# Fitting a helical minibinder to an ArsR-type domain

How does a small protein cover a long, oily surface that has charged and polar groups all along its rim? That is the problem posed by this site on an HTH arsR-type domain-containing protein from the Terrabacteria group. All binding effects described here, like the structures behind them, come from a predictive model rather than from experiments.

The target sequence: MMSKYENYDLAVNEMSEDELSDLADLFKMFSDSTRIKILYDLLEGEKNVGEITKDLGMNQSAISHQLKLLKTSKLIKSRREGKAMIYSLADDHVKTIIATGKEHIEED

The starting minibinder, 71 residues long: SSEEEIDILISLMPLASTMMRIVMRLIQEPKPGEERKKKLRKLYKYAKEMYKAALKLLEEEKEKEEEEEEN

The binder lays two helices across the site. Their middles cover the target's L23, F27 and F30. One end of the pair meets target I36 and Y40, and the other reaches a more polar edge around target D9 and N13. Each mutant is made from the working design, the best so far, and is compared with it.

## The two ends of the site

The first mutant is E5D/L12F/P14I. In the starting binder, E5 rests against target Y40, L12 lies on target F30 and I36, and P14 has no consistent partner. The combination is computed to be about neutral, so the starting design stays.

D5 now hydrogen-bonds to target Y40 and I14 reaches target Y5, while F12 keeps target I36 but loses F30. The gains and the loss may simply cancel.

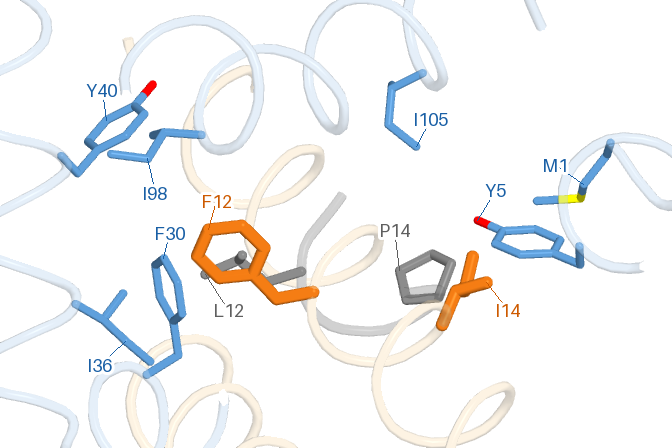
L12F and P14I near target Y5, F30, I36 and Y40, with old side chains in gray, new ones in orange and target residues in blue. In every panel, a dashed line is a polar contact in that particular model; a bond that most other predictions lack is treated as absent in the text.

T18L/L26I/P30Y/R36K works toward the other end. Beforehand, T18 touches target Y5, L26 covers target V12 and N13, and P30 makes no lasting contact. R36 lies against target L20 and hydrogen-bonds to the target backbone at V12, N13 and M15. This set is computed to be favorable and becomes the working design.

L18 spans target Y5 and Y8, I26 keeps the leucine's partners, and Y30 meets target N13. K36 hydrogen-bonds to both the backbone and side chain of that asparagine. Binder M19 loses target V12 and L23, but fuller coverage of the tyrosines and the asparagine plausibly outweighs this. No single mutation can be given the credit.

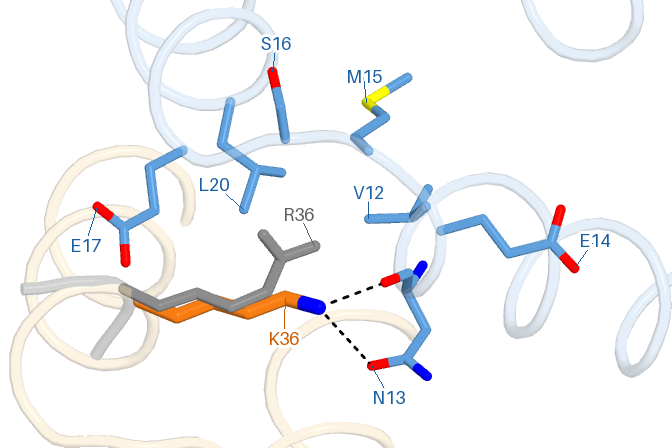
R36K beside target V12, N13, M15 and L20.

In E4D/L15F/R25L, the outgoing E4 only grazes target Y40, L15 brushes target F27 and G101, and R25 forms a salt bridge with target D9. The result is computed to be strongly unfavorable.

F15 settles against target F27 and I97, D4 has no regular partner, and L25 touches target D9 without being able to pair with its charge. The missing salt bridge is a likely cost, though the bulkier ring could also contribute.

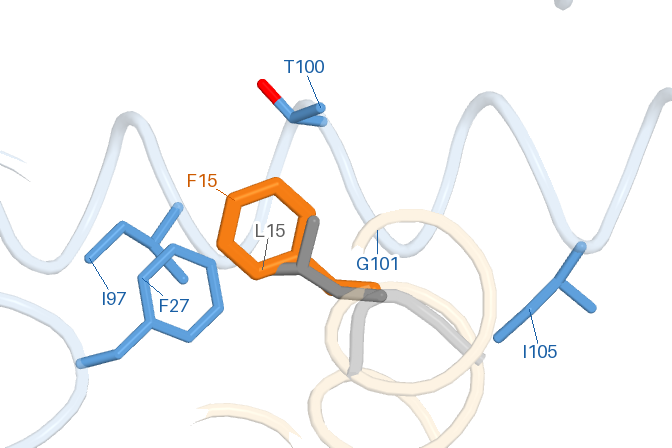
L15F among target F27, I97, T100 and G101.

## The hydrophobic middle and its flanks

S11N/L43I/M50G/L57Y mostly alters the second helix. Binder L43 sits on target L23, A24 and F27, M50 on target F27, F30 and S31, and L57 on target S33, I36 and K37. On the first helix, S11 meets target G101. These mutations are computed to be highly unfavorable.

The binder can no longer be placed reliably, so there are no new contacts to read. Glycine at 50 is one suspect, since it removes a central side chain and tends to loosen helices.

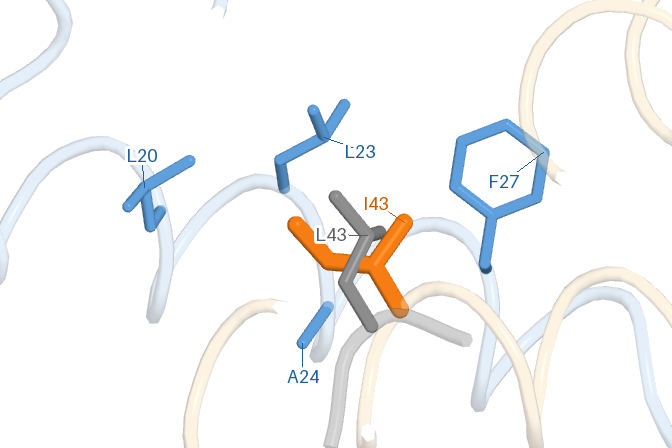
L43I opposite target L20, L23, A24 and F27.

Next comes I8N/K42G/E49S/A53L. Binder I8 nestles among target Y40, L43 and I98, while K42 touches target A24 and pairs with D25. E49 skims target S31, and A53 meets target S31 and D32. The effect is computed to be unfavorable by a wide margin.

No dependable binding arrangement emerges. An amide in a greasy pocket and a glycine in place of a salt-bridging lysine could each be to blame.

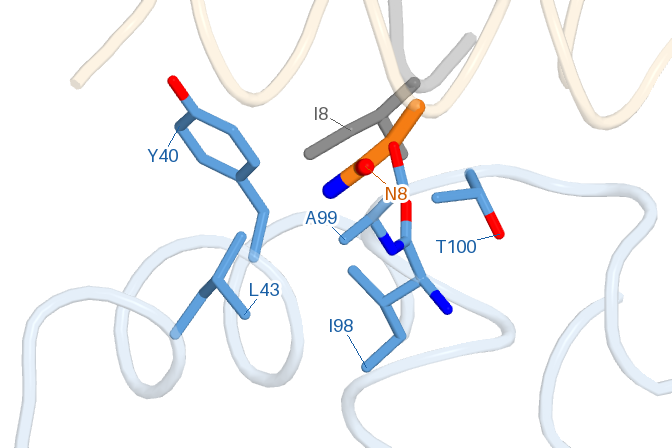
I8N, overlaid on the earlier design's pose, with target Y40, L43 and I98.

E4Y/I26L/A47M changes a glutamate at the fringe of target Y40, an isoleucine on target V12 and N13, and an alanine facing target F27. Together they are computed to be sharply unfavorable.

Each new residue keeps its predecessor's partners, but binder M19 and L43 both lose target F27, and K36 loses its bond to the side chain of target N13. Perhaps the longer M47 crowds its neighbors off the aromatic ring.

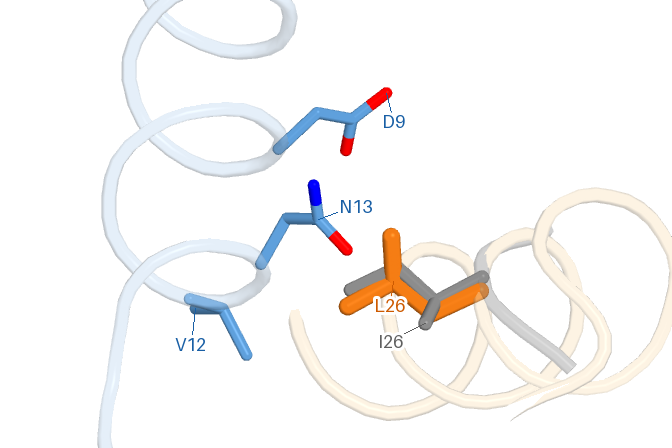
I26L alongside target D9, V12 and N13.

Before M19W/E35S/L57R, binder M19 leans on target F27, E35 lightly touches target E17, and L57 covers target S33, I36 and K37. This mutant is computed to be very unfavorable.

Its position on the target is uncertain. Tryptophan may be too large for the center, and arginine at 57 would bring a positive charge close to target K37.

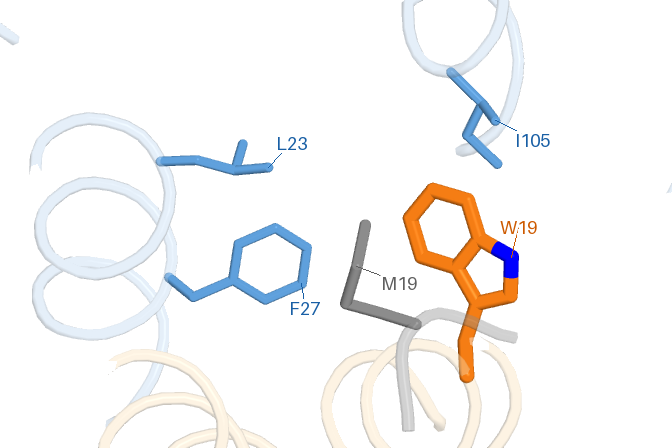
M19W, superimposed on the earlier design's pose, near target L23, F27 and I105.

## Along the target helix from E17 to K28

E5D/I26E/K42P involves binder E5, which lies on target Y40 and makes a backbone hydrogen bond with it, I26 on target V12 and N13, and K42 at target A24 and D25. The change is computed to be strongly unfavorable.

The model finds no trustworthy complex. Proline probably disrupts the second helix, and E26 would put an acid beside a target valine and near the acidic D9.

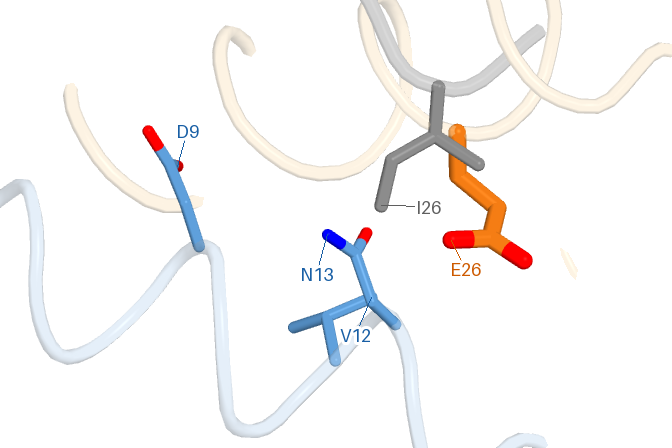
I26E with target D9, V12 and N13.

I22V/K39L/Y46N replaces I22, which touches target Y8 and V12, K39, which runs along target E17 and L20, and Y46, which covers target A24, F27 and K28. The trio is computed to be favorable and is carried forward.

V22 keeps the same partners, L39 adds target S21, and N46 hydrogen-bonds to the backbone of target A24 while still touching F27 and K28. Elsewhere, binder L15 gains target F27, M19 regains target L23, and S11 shifts from target G101 to K102, although E60 loses a salt bridge to target K37. Shorter side chains may let the helices sit more snugly over the center.

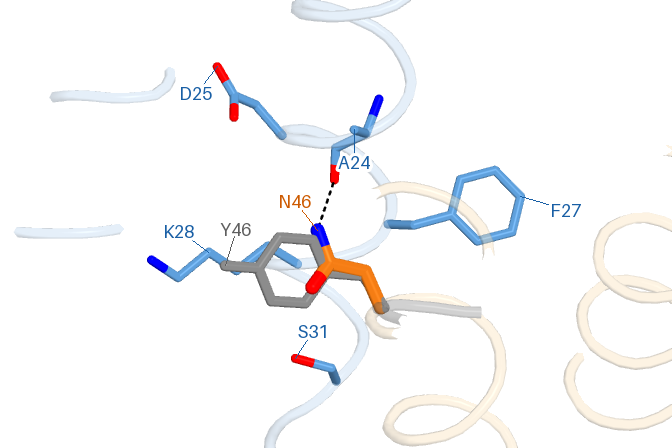
Y46N facing target A24, D25, F27 and K28.

From this new working design comes R25M/L43V/K56E. Binder R25 pairs with target D9, L43 covers target L23, A24 and F27, and K56 has no stable contact. The mutations are computed to be heavily unfavorable.

M25 hardly reaches target D9, E56 just brushes target S33, and V43 retains the leucine's partners. Binder S11 and L15 lose target K102 and F27 respectively, and K36 loses its bond to the side chain of target N13. Both the broken salt bridge and valine's shorter reach are plausible causes.

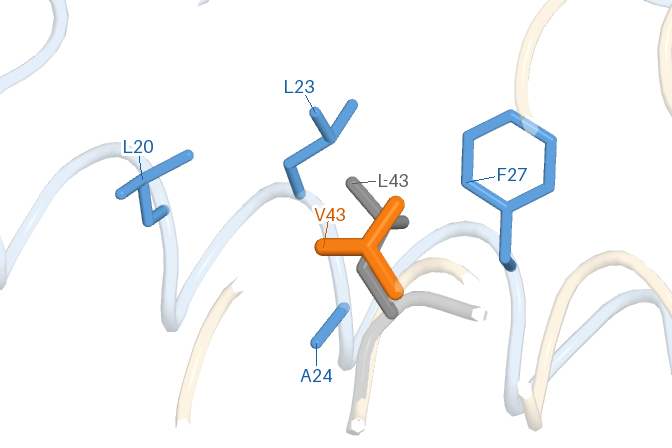
L43V against target L20, L23, A24 and F27.

## The polar edge at target D9 and N13

R25H/Y30W/K36S alters the arginine paired with target D9, the tyrosine on target N13, and the lysine that hydrogen-bonds to that asparagine and touches target L20. It is computed to be strongly unfavorable.

H25 hydrogen-bonds to target D9 and W30 spreads over target D9, L10 and N13, but S36 makes only glancing contact with target E17 and L20. The added aromatic surface apparently cannot replace what the long, charged side chains supply.

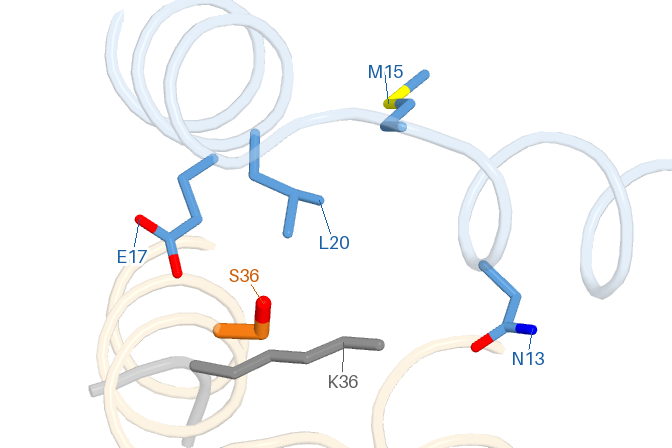
K36S near target N13, M15, E17 and L20.

In E5K/S11R/I26L/N46Y, E5 starts on target Y40, S11 on target K102, and I26 on target V12 and N13. N46 bonds to the backbone of target A24 and touches F27 and K28. The outcome is computed to be very unfavorable.

K5 and R11 keep the same partners, L26 adds target D9, and Y46 keeps its neighbors but lacks the hydrogen bond. That loss, or repulsion between R11 and target K102, may matter, though the contacts hardly explain so large a drop.

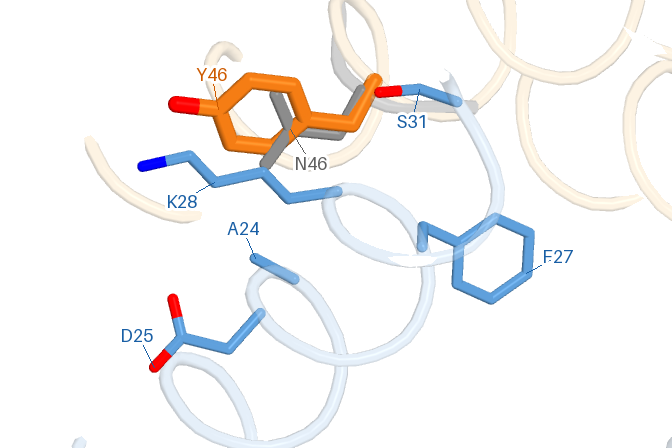
N46Y beside target A24, F27 and K28.

S11R/I26L/A47M regroups mutations seen earlier, at residues that touch target K102, the V12 and N13 pair, and F27, respectively. This grouping is computed to be highly unfavorable.

No reliable placement results. Like charges at 11 and crowding at 47 would fit the earlier mutants, but none of these mutations is tested alone.

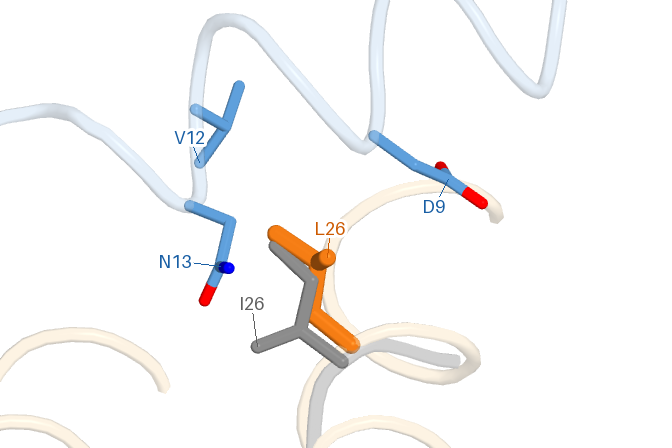
I26L next to target D9, V12 and N13.

Y30S/K42M/E49L/L57D swaps out Y30 at target N13, K42 at target A24 and D25, E49 at the margin of target S31, and L57 at target S33, I36 and K37. The substitutions are computed to be deeply unfavorable.

The modelled complex is too uncertain to interpret. Methionine cannot keep the salt bridge to target D25, and aspartate is probably a poor cover for target I36.

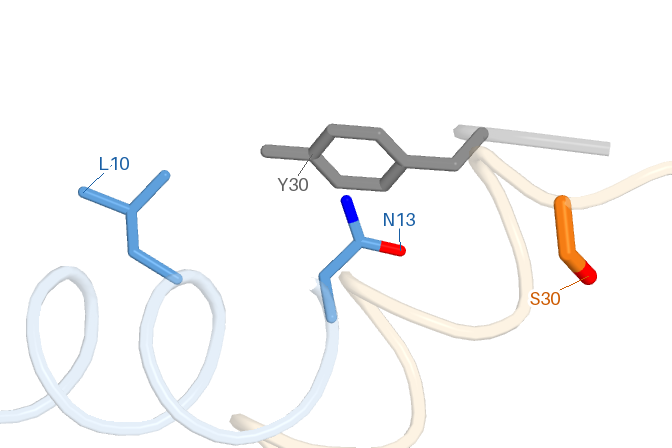
Y30S, placed on the earlier design's pose, with target L10 and N13.

For V22A/E35R/K36A, the old contacts are V22 with target Y8 and V12, E35 faintly with target E17, and K36 with target N13 and L20. This set is computed to be unfavorable, and greatly so.

The binder has no well-defined position. The alanines would reduce nonpolar coverage and remove the lysine's hydrogen bonds, which any attraction between R35 and target E17 seems unable to offset.

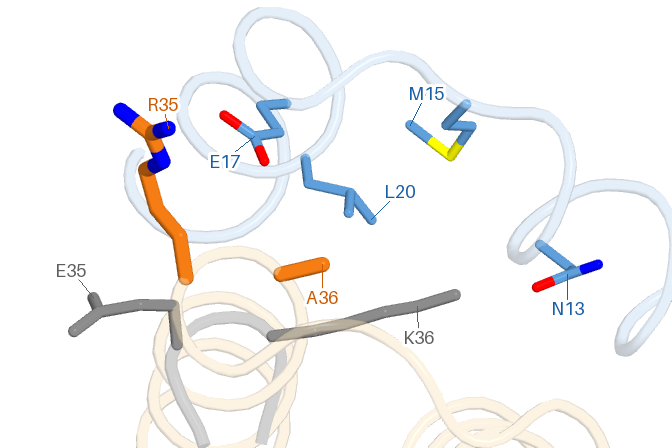
K36A and E35R around target N13, M15, E17 and L20.

## From target F27 to the pocket at Y40

I8S/M19D/L43V changes binder I8 on target Y40, M19 on target V12, L23 and F27, and L43 on target L23, A24 and F27. It is computed to be severely unfavorable.

The prediction gives no credible docking. Burying aspartate against a nonpolar surface is likely to be expensive, and the other mutations also remove hydrophobic bulk.

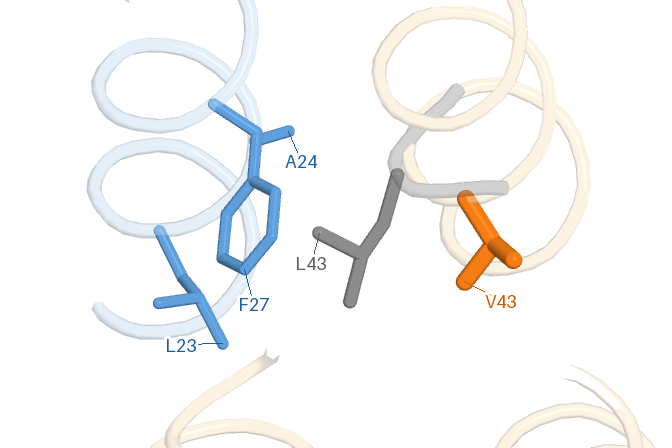
L43V, mapped onto the earlier design's pose, with target L23, A24 and F27.

I8F/P14G/A54S alters the same isoleucine at target Y40, along with P14, which by now touches target I105, and A54, which grazes target I36. The mutant is computed to be favorable and becomes the working design.

F8 reaches target I36, Y40, L43 and I98. G14 only skims target H104 and I105, and S54 stays at the edge of target I36. A better-filled pocket is an appealing explanation, but removing proline from the first helix may also help.

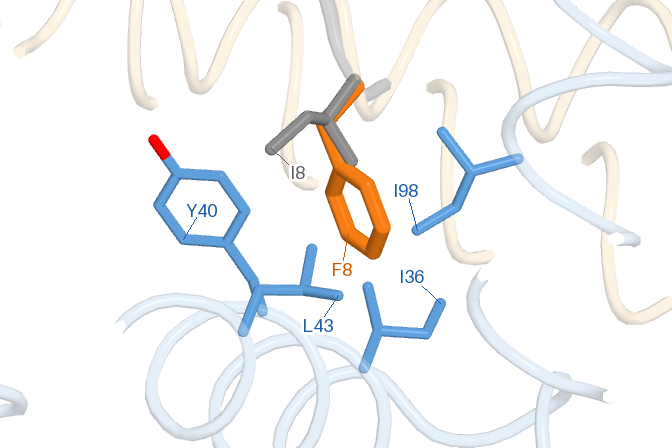
I8F among target I36, Y40, L43 and I98.

## The whole interface

The best design overall carries I8F/P14G/T18L/I22V/L26I/P30Y/R36K/K39L/Y46N/A54S. It is computed to be far more favorable than the start, and its interface is predicted with confidence.

Its sequence: SSEEEIDFLISLMGLASLMMRVVMRIIQEYKPGEEKKKLLRKLYKNAKEMYKASLKLLEEEKEKEEEEEEN

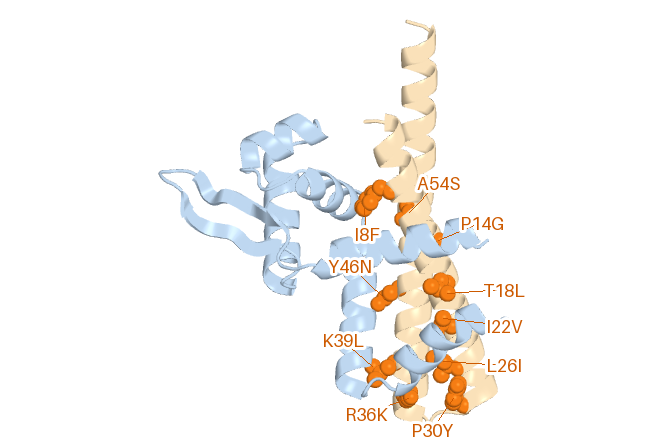
The final complex, with the target in pale blue, the binder in pale orange and side chains that differ from the start as orange spheres.

Because the mutations come in groups, preferences at single positions are inferences. The predictions favor a continuous nonpolar face, with binder L15, M19, L43, a small A47 and M50 surrounding target F27. At one end, they favor an aromatic residue at binder position 8 beside target Y40, with leucines at 12 and 57 over target I36. Toward the other, they favor aliphatic side chains at binder positions 18, 22, 26 and 39, covering target Y5, Y8, V12 and L20.

Around the rim, the favored side chains have specific polar partners: binder R25 for target D9, K36 for target N13, K42 for target D25, and N46 for the backbone of target A24. The predictions weigh against giving up these pairings, putting polar or charged groups in the hydrophobic face, enlarging binder positions 19 or 47, shrinking 43, placing arginine at 11, or introducing glycine or proline into the second helix. What they favor is a closely fitted oily center, bordered by side chains that can reach the target's acids and hydrogen-bonding groups.